Mutating a minibinder against a replication-relaxation protein

A proline stood out at the binding site of the target, a replication-relaxation protein, its rigid, nonpolar ring sitting on a strand just ahead of a glycine. Leucines, threonines and arginines made up much of the surrounding surface. Every structure and effect described here was computed, not measured.

Target sequence: MTTTVDDAAGMKSVDFQPASGDSQAHQVLALIAQHRLLTTTQLHRMVAPHLPPRKIHKVLVPLREDGLITHATLPGRLQAHFLTPPGHQTVAEWPELRGRNPTPIHSSNAALLRAGHILTGARAHIAFLTDARTRGDEYQPLDWVPEITHRLPDTAGEDRLIADAVFHYTATRPRRLQYRAFVEIDRTTMSSERLARKLITYARFHDYTPQPATRRGTVGDQAAMLAWQRVYPRFPRILFILTGAPRTTLTSRIADLRSMTADHELVARMGTRVPLGAAVLEDLETSGPQAPVWTPLTGGGEPRGWTEL

Starting binder: MDYEQLKYRFGDLIQMAWEDHAAYYDDDYFNSPEAKRKFAEEDLESFVEYFGDKVDMSKEELKEALKKIKDSF

Computed backbone of the complex, before any changes:
């Protein structure tokens, strides 16, 4: 043991020691790597919400002085943090980040261009995280994985599905139930037709069987396996989260999403097996995602909590 | 972007910026709508620059629109 901090019976005489690799500094670097861009307040809410907001600066300042993070300045002097090239090199081997591949933010201009979408995604994640903490559910800051790509080669339409995020969540009461969800963030920046096309692309992915491949000359009689079955134990539910406009506009966009996909055969087939819902981001922030704020996208019915779709 | 979208996006962004700024002060300041409005006025040009290529308005029109929105805080 290299220190006697918290392990000693006389912890009142503890010398301050740098935290271990599981420290808040480690968590902050991992979160910035995974989300690519986060504000000081978002980092505080993810890492240490019970401490005064000022305490997160004691983590950020040394990381910046070590050249591992930097920031872009958004309007109102808002600092949004992203990794430097040495920061990316530092986290490249970390097992909790394995398989993450979003394009890094490399400049303040890139940060400004992408901030609207990235930071809005973080708001949604924090809404789920805050609700889980209140409920005693199991959901960690790294369980939300932004920008997940699934390829759909040799199909009509888009050659890939890019989900804004996928997350894993464990409800603990009344019994343990594990959920996965795809998330789509709509800031009212695309047409309703494009939003509907995104839902159709999920349906194409749900139905997608990759072409049989000869594995290094191996030939055999194999049943086709759906591509998603190689990645997910169950197909994740699909959650559309809308913001960036008055409520009446957002409600109309949810209705458009339902009506534009209502007669699509693949969406109907997916909807018999996969929960699909849409909600207003501000309702998630105010009432929590398990409140009855989600409109089902297939079938009928009243608004529900995200776990009850 | 139309005016209603601008109102919502400016409101979200200024709230994030305000929280980051106000986190260093006591609770009376953090919870003061007047302090938030003053903060928004002092940094208004940064928001004008940010939104300027996202709206179909002149810089002067945008500045007046943002002032009107901030006064609703």
């Amino acid at each position: 043991m290299t220190t006697t901090v918290d392990d000693a019976a006389g912890m009142k005489s503890v010398d301050f020691q740098p935290a271990s690799g599981d420290s808040q500094a480690h968590q902050v670097l991992a979160l910035i790597a995974q989300h690519r861009l986060l504000t000081t307040t978002q980092l505080h809410r993810m890492v240490a919400p019970h401490l005064p907001p000022r305490k997160i600066h004691k983590v950020l300042v040394p990381l910046r002085e070590d050249g591992l993070i930097t920031h872009a300045t958004l309007p109102g002097r808002l600092q949004a943090h992203f990794l430097t090239p040495p920061g990316h090199q530092t986290v490249a081997e970390w097992p909790e980040l394995r398989g993450r591949n979003p394009t890094p933010i490399h400049s303040s201009n890139a940060a400004l261009l992408r901030a609207g979408h990235i930071l809005t995604g973080a708001r949604a994640h924090i809404a789920f995280l805050t609700d889980a903490r209140t409920r005693g559910d199991e959901y960690q800051p790294l369980d939300w994985v932004p920008e997940i790509t699934h390829r759909l080669p040799d199909t009509a339409g888009e050659d890939r599905l890019i989900a804004d995020a996928v997350f894993h969540y464990t409800a603990t009461r009344p019994r343990r139930l594990q959920y996965r969800a795809f998330v789509e963030i709509d800031r009212t920046t695309m047409s309703s037709e494009r939003l509907a096309r995104k839902l159709i692309t999920y349906a194409r992915f749900h139905d997608y069987t990759p072409q049989p491949a000869t594995r290094r000359g191996t030939v055999g009689d194999q049943a086709a396996m759906l591509a998603w079955q190689r990645v997910y134990p169950r197909f994740p539910r699909i959650l559309f989260i809308l913001t960036g406009a008055p409520r009446t506009t957002l409600t109309s966009r949810i209705a458009d999403l339902r009506s534009m996909t209502a007669d699509h055969e693949l969406v109907a087939r997916m909807g018999t097996r996969v929960p699909l819902g849409a909600a207003v981001l501000e309702d998630l922030e105010t009432s929590g995602p398990q409140a009855p704020v989600w409109t089902p996208l297939t079938g009928g019915g009243e608004p529900r909590g995200w776990t009850e779709l | 972007m139309d005016y209603e979208q601008l109102k919502y996006r400016f409101g979200d962004l200024i709230q994030m910026a305000w929280e980051d700024h106000a986190a260093y002060y006591d609770d009376d300041y953090f919870n003061s709508p007047e302090a938030k409005r003053k903060f928004a006025e002092e940094d208004l040009e940064s928001f004008v620059e940010y939104f300027g290529d996202k709206v179909d308005m002149s810089k002067e029109e945008l500045k007046e629109a943002l002032k009107k929105i901030k006064d609703s805080f």

The 73-residue binder met the target through its first helix, the following loop and its third helix. Each trial mutated the running best, initially this starting design, and was compared with it.

In trial 1, the modeled complex suggested that Arg9Gln + Asp43His + Phe47Thr tightened binding. On the binder's first helix, Gln9 removed a positive charge near target Arg187, plausibly easing repulsion. On the third, His43 traded a salt bridge with target Arg77 for packing, and Thr47 kept contact with target Pro75 but lost Gly76. None could be credited alone, and all three were carried forward.

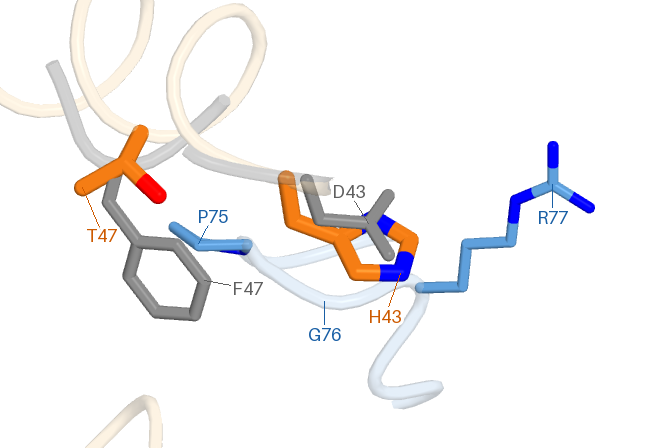
Asp43His + Phe47Thr near target Pro75, Gly76 and Arg77, with old side chains gray, new ones orange and target residues blue. Only one of the repeated predictions is pictured each time, with dashes for its possible hydrogen bonds; the text counts only contacts that most of the models share.

When trial 2 made Glu19Gln + Phe39Arg + Tyr50Arg, predicted binding fell sharply. The binder could not be placed reliably. Its Glu19 had paired with target Arg45, Phe39 had rested on target Gly76, and Tyr50 had covered target Leu74, Pro75 and Leu112, hydrogen-bonding to the last one's backbone. Charged arginines probably suited that nonpolar patch poorly.

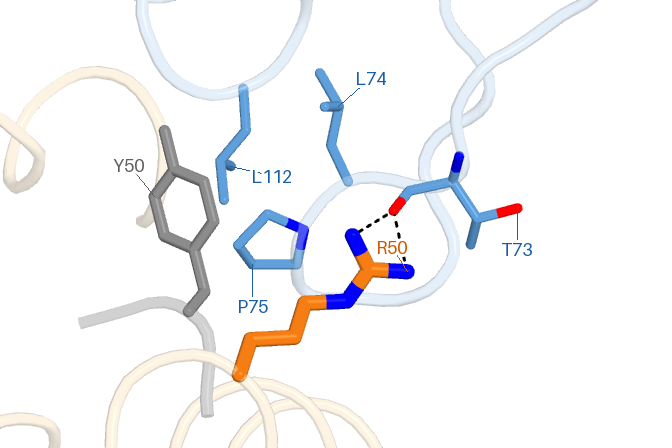
Tyr50Arg near target Leu74, Pro75 and Leu112.

In a word, the prediction for trial 3, Asp12Glu + Ala35Leu, was better. On the first helix, Asp12 had formed a salt bridge with target Arg123. Glutamate, one methylene longer, kept it, added another with target Arg187 and hydrogen-bonded to target Thr120. Binder position 35 made no steady contact before or after, so the added reach was the likelier explanation, though it was not tested alone. Both mutations were kept.

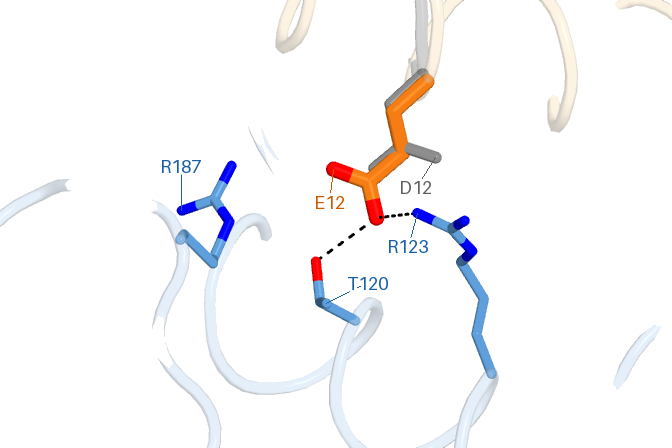
Asp12Glu near target Thr120, Arg123 and Arg187.

Trial 4, Glu12Lys + Met16Phe + Ala17Val, was predicted to be highly unfavorable for binding. No trustworthy complex emerged. Lysine put a positive charge where glutamate had joined the target's arginines, inviting repulsion. The bulkier neighbors may also have fitted poorly where Met16 had met target Leu119 and Ala17 had nestled against target Gly76 and Leu78.

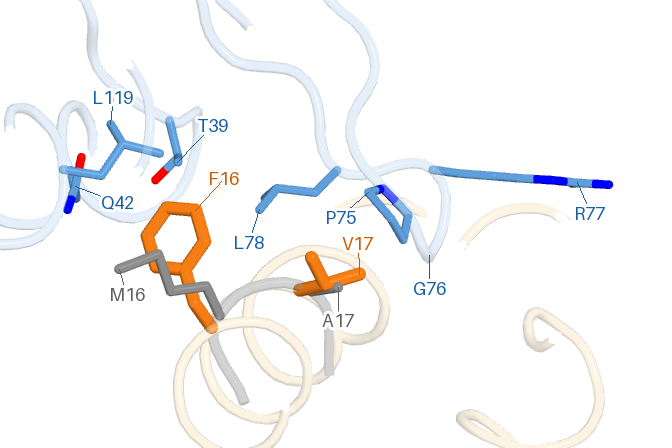
Met16Phe + Ala17Val near target Gly76, Leu78 and Leu119.

In trial 5, Leu13Met + Asp20Ile appeared severely detrimental to modeled binding, and the binder's placement became uncertain. On the first helix, Leu13 had touched target Leu74 and Pro75, while Asp20 had hydrogen-bonded to the side chain and backbone of target Thr41. An isoleucine side chain cannot make such bonds, one possible reason for the loss.

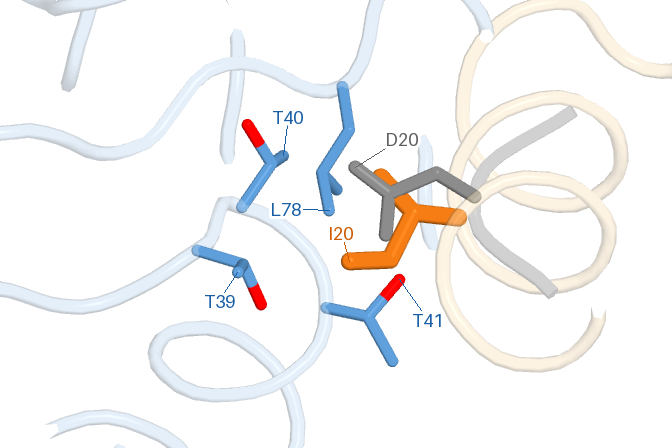
Asp20Ile near target Thr40, Thr41 and Leu78.

Trial 6 flagged Gln9Glu + Met16Leu + Tyr24Asp as probably indistinguishable from the running best in predicted binding. Glu9 gained a salt bridge with target Arg187, and Leu16 touched target Leu78 as well as Leu119. In the binder's loop, Asp24 kept contact with target Arg54 but gave up Pro53 and His57, while binder Gln5 lost its hydrogen bond to the backbone of target Thr188. Gains and losses may have canceled, and nothing was carried forward.

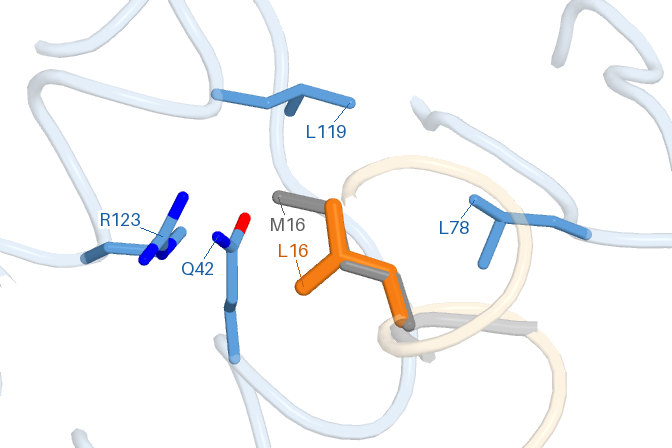
Met16Leu near target Leu78, Leu119 and Arg123.

For trial 7, the modeled complex suggested that Glu4His + Glu12Asp + Leu13Phe loosened binding. His4 lost the contact with target Pro246, and the shorter Asp12 held target Arg123 but no longer reached Thr120 or Arg187. Phe13 added a contact with target Gly116, apparently too little to compensate.

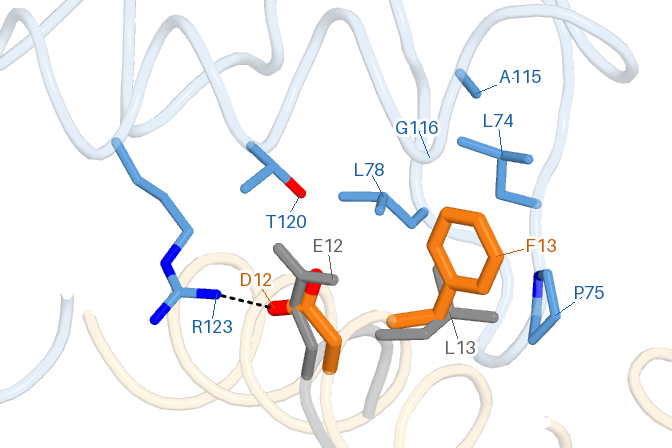
Leu13Phe + Glu12Asp near target Pro75, Gly116, Thr120 and Arg123.

With Gln5Leu + Gln9Glu + Tyr50Val in trial 8, expected binding went far down. The bound arrangement was too uncertain to read. Glu9 had been tolerated in trial 6, so suspicion fell on the others: leucine lacked the amide of Gln5, which had bonded to target Thr188, and valine lacked tyrosine's reach across the nonpolar patch.

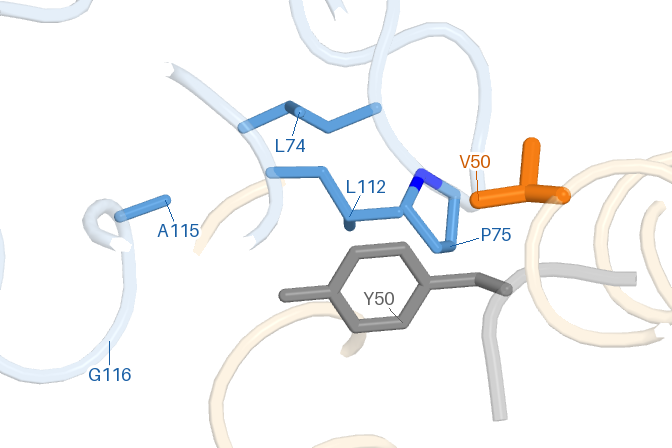
Tyr50Val near target Leu74, Pro75 and Leu112.

Summed up in a word, Ala17Ser + Tyr50Phe in trial 9 was predicted to be worse. Ser17 gained a hydrogen bond to the backbone of target Pro75 but lost touch with Leu78. Phe50 preserved the ring's packing yet, lacking a hydroxyl, dropped the bond to target Leu112. Either that loss or the cost of burying a polar serine could have been responsible.

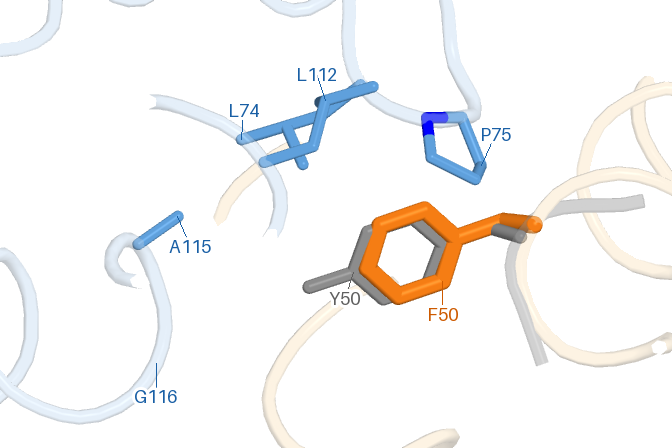
Tyr50Phe near target Leu74, Pro75 and Leu112.

Trial 10, Gln5Phe + Glu12His + Tyr50Phe, was computed to be strongly unfavorable for binding. Phe5 had no lasting contact, and Phe50 lost target Leu112 altogether. His12 hydrogen-bonded to target Arg123, Thr243 and Glu282, but the salt bridges were gone. New hydrogen bonds need not repay lost charge pairs and packing.

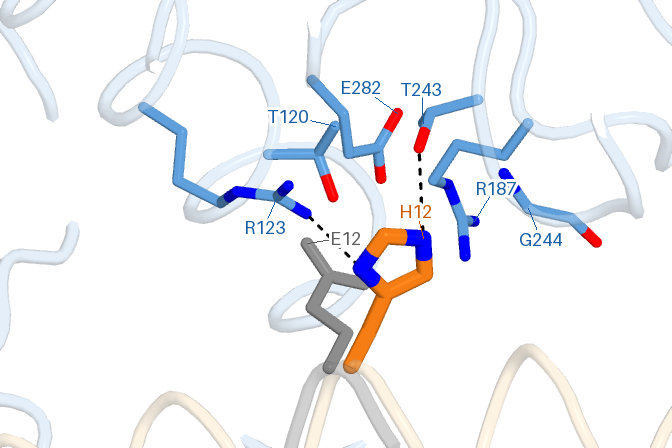
Glu12His near target Arg123, Thr243 and Glu282.

In trial 11, Glu12Asn + Ser46Gln + Tyr50Thr appeared very detrimental to predicted binding. Neutral Asn12 hydrogen-bonded to target Thr120 and Arg123 without forming salt bridges. On the third helix, Gln46 bonded to the backbone of target Leu74 and Gly76, while the smaller Thr50 lost contact with target Leu74 and the bond to Leu112. Binder Gln5 also let go of target Thr188, and the losses seemingly outweighed the gains.

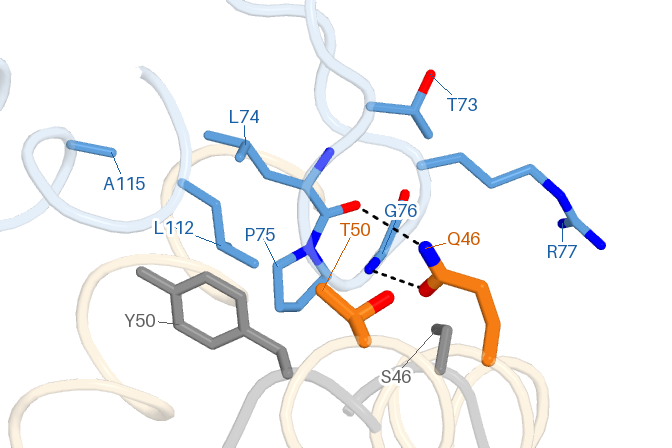
Tyr50Thr + Ser46Gln near target Leu74, Pro75, Gly76 and Leu112.

Trial 12 flagged Ile14Leu + Met16Trp + Thr47Ile as probably far looser in modeled binding than the running best. Binder position 14 still had no stable contact, and position 47 still met target Pro75. Trp16 lay against target Leu119 and Arg123, while binder Glu12 lost its links to target Thr120 and Arg187. The large indole may have crowded the glutamate, one helical turn away.

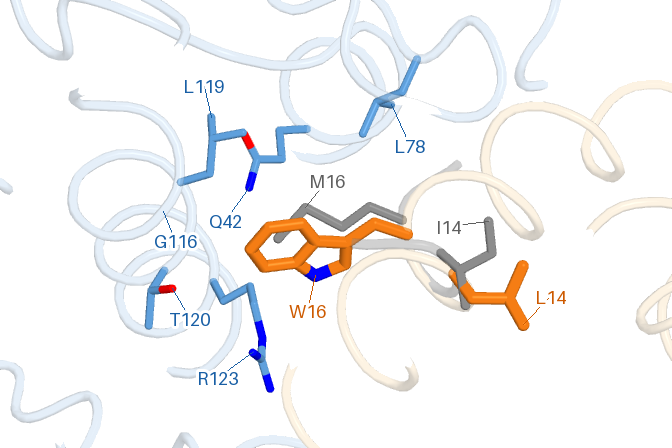
Met16Trp + Ile14Leu near target Leu119, Thr120 and Arg123.

In trial 13, the modeled complex suggested that Tyr24Asp + Tyr25Glu + Thr47Phe tightened binding. Asp24 exchanged tyrosine's contacts with target Pro53 and His57 for a hydrogen bond to the backbone of target Arg54. Glu25 had no steady partner, although a more acidic loop may have suited this arginine-rich surface. The restored Phe47 covered target Pro75 and Gly76, and binder Ser46 regained its bond to that glycine's backbone. Asp24 had also featured in the neutral trial 6, and no single mutation could claim the gain. All three entered the running best.

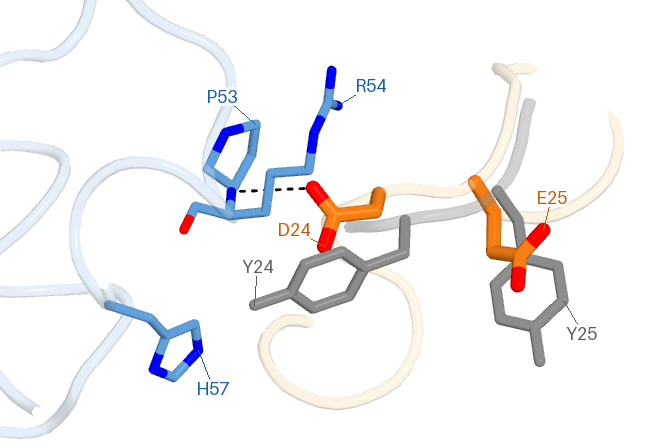
Tyr24Asp + Tyr25Glu near target Pro53, Arg54 and His57.

When trial 14 made Gln5Glu + Phe39Leu, predicted binding dropped steeply. No dependable complex was obtained, so new contacts could not explain why. Glutamate lacks the amide donor with which Gln5 presumably bonded to the backbone of target Thr188, and leucine lacks the flat ring that Phe39 had offered target Gly76.

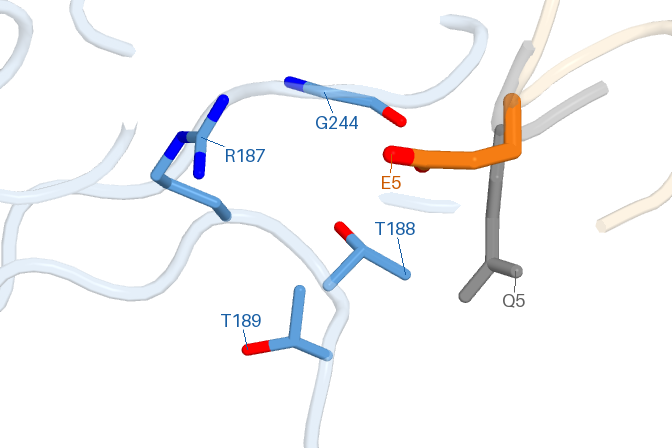
Gln5Glu near target Arg187, Thr188 and Thr189.

In brief, the prediction for trial 15, Glu12Ala + Asp24Asn + Ser46Ile, was much worse. Ala12 merely grazed target Arg123, forfeiting glutamate's polar network, and Ile46 lost the hydrogen bond to target Gly76. Binder His43 also slipped off target Arg77. Asn24 retained aspartate's contacts with target Arg54, making it a less obvious cause.

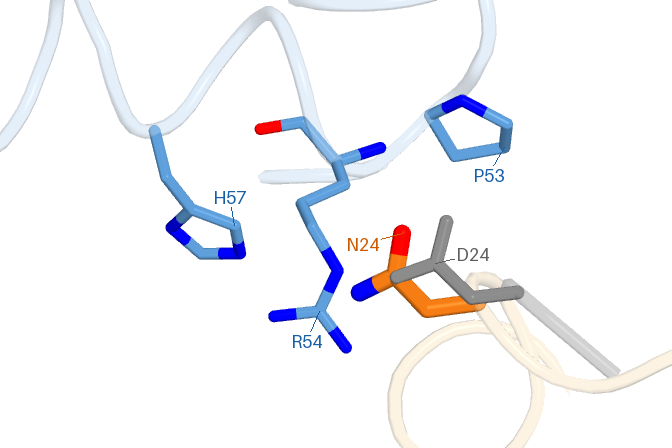
Asp24Asn near target Pro53, Arg54 and His57.

Trial 16, Glu12Tyr + Glu19Ile + Phe47Tyr, was predicted to be deeply unfavorable for binding. The binder settled in a different position, with Tyr12 against target Thr41 and Arg45, Ile19 against target Pro53, and Tyr47 only brushing target Gly76. Losing the salt bridges of Glu12 may have let it shift.

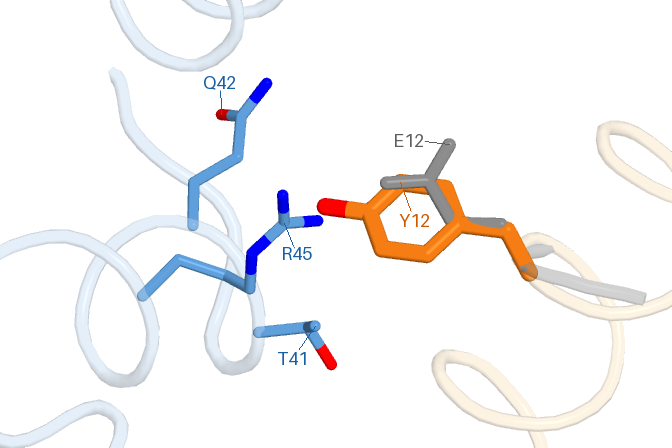
Glu12Tyr near target Thr41, Gln42 and Arg45.

The overall best design came from trial 13 and differed from the start by Arg9Gln + Asp12Glu + Tyr24Asp + Tyr25Glu + Ala35Leu + Asp43His. It was predicted to bind far better than the starting binder, with a confidently modeled interface.

Final binder: MDYEQLKYQFGELIQMAWEDHAADEDDDYFNSPELKRKFAEEHLESFVEYFGDKVDMSKEELKEALKKIKDSF

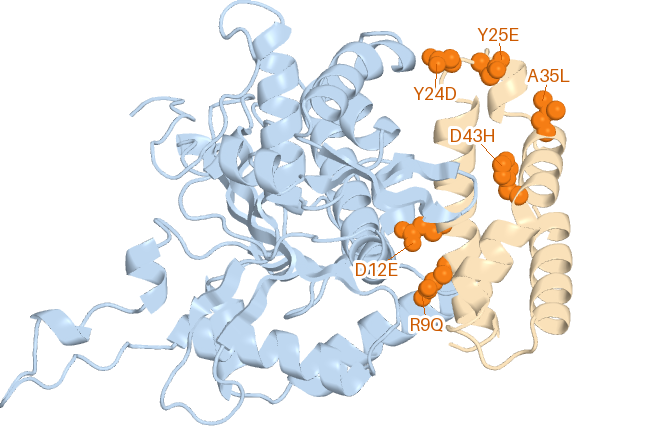
The final complex, with the target pale blue, the binder pale orange and side chains that differ from the start as orange spheres.

Along the binder's first helix, the predictions favored glutamate at position 12, with the charge and length to join target Thr120, Arg123 and Arg187. Around it, they favored hydrogen bonds from Gln5 to target Thr188 and from Asp20 to target Thr41, a medium-sized nonpolar residue at 16, a small one at 17 and probably no positive charge at 9. Binder Glu4 and the never-mutated Tyr8 lay against target Pro246, while the acidic loop met target Arg54.

On the third helix, the predictions favored aromatic rings at 39, 47 and 50 around target Pro75 and Gly76, with Ser46 bonding to the target's backbone. Tyrosine fared best at 50, although its hydrogen bond was absent from the final complex. Because mutations always came in groups, each preference remained an inference. The clearest things to avoid were replacing Glu12 or Tyr50, placing a bulky ring at 16, and removing the hydrogen-bonding groups of Gln5 or Asp20.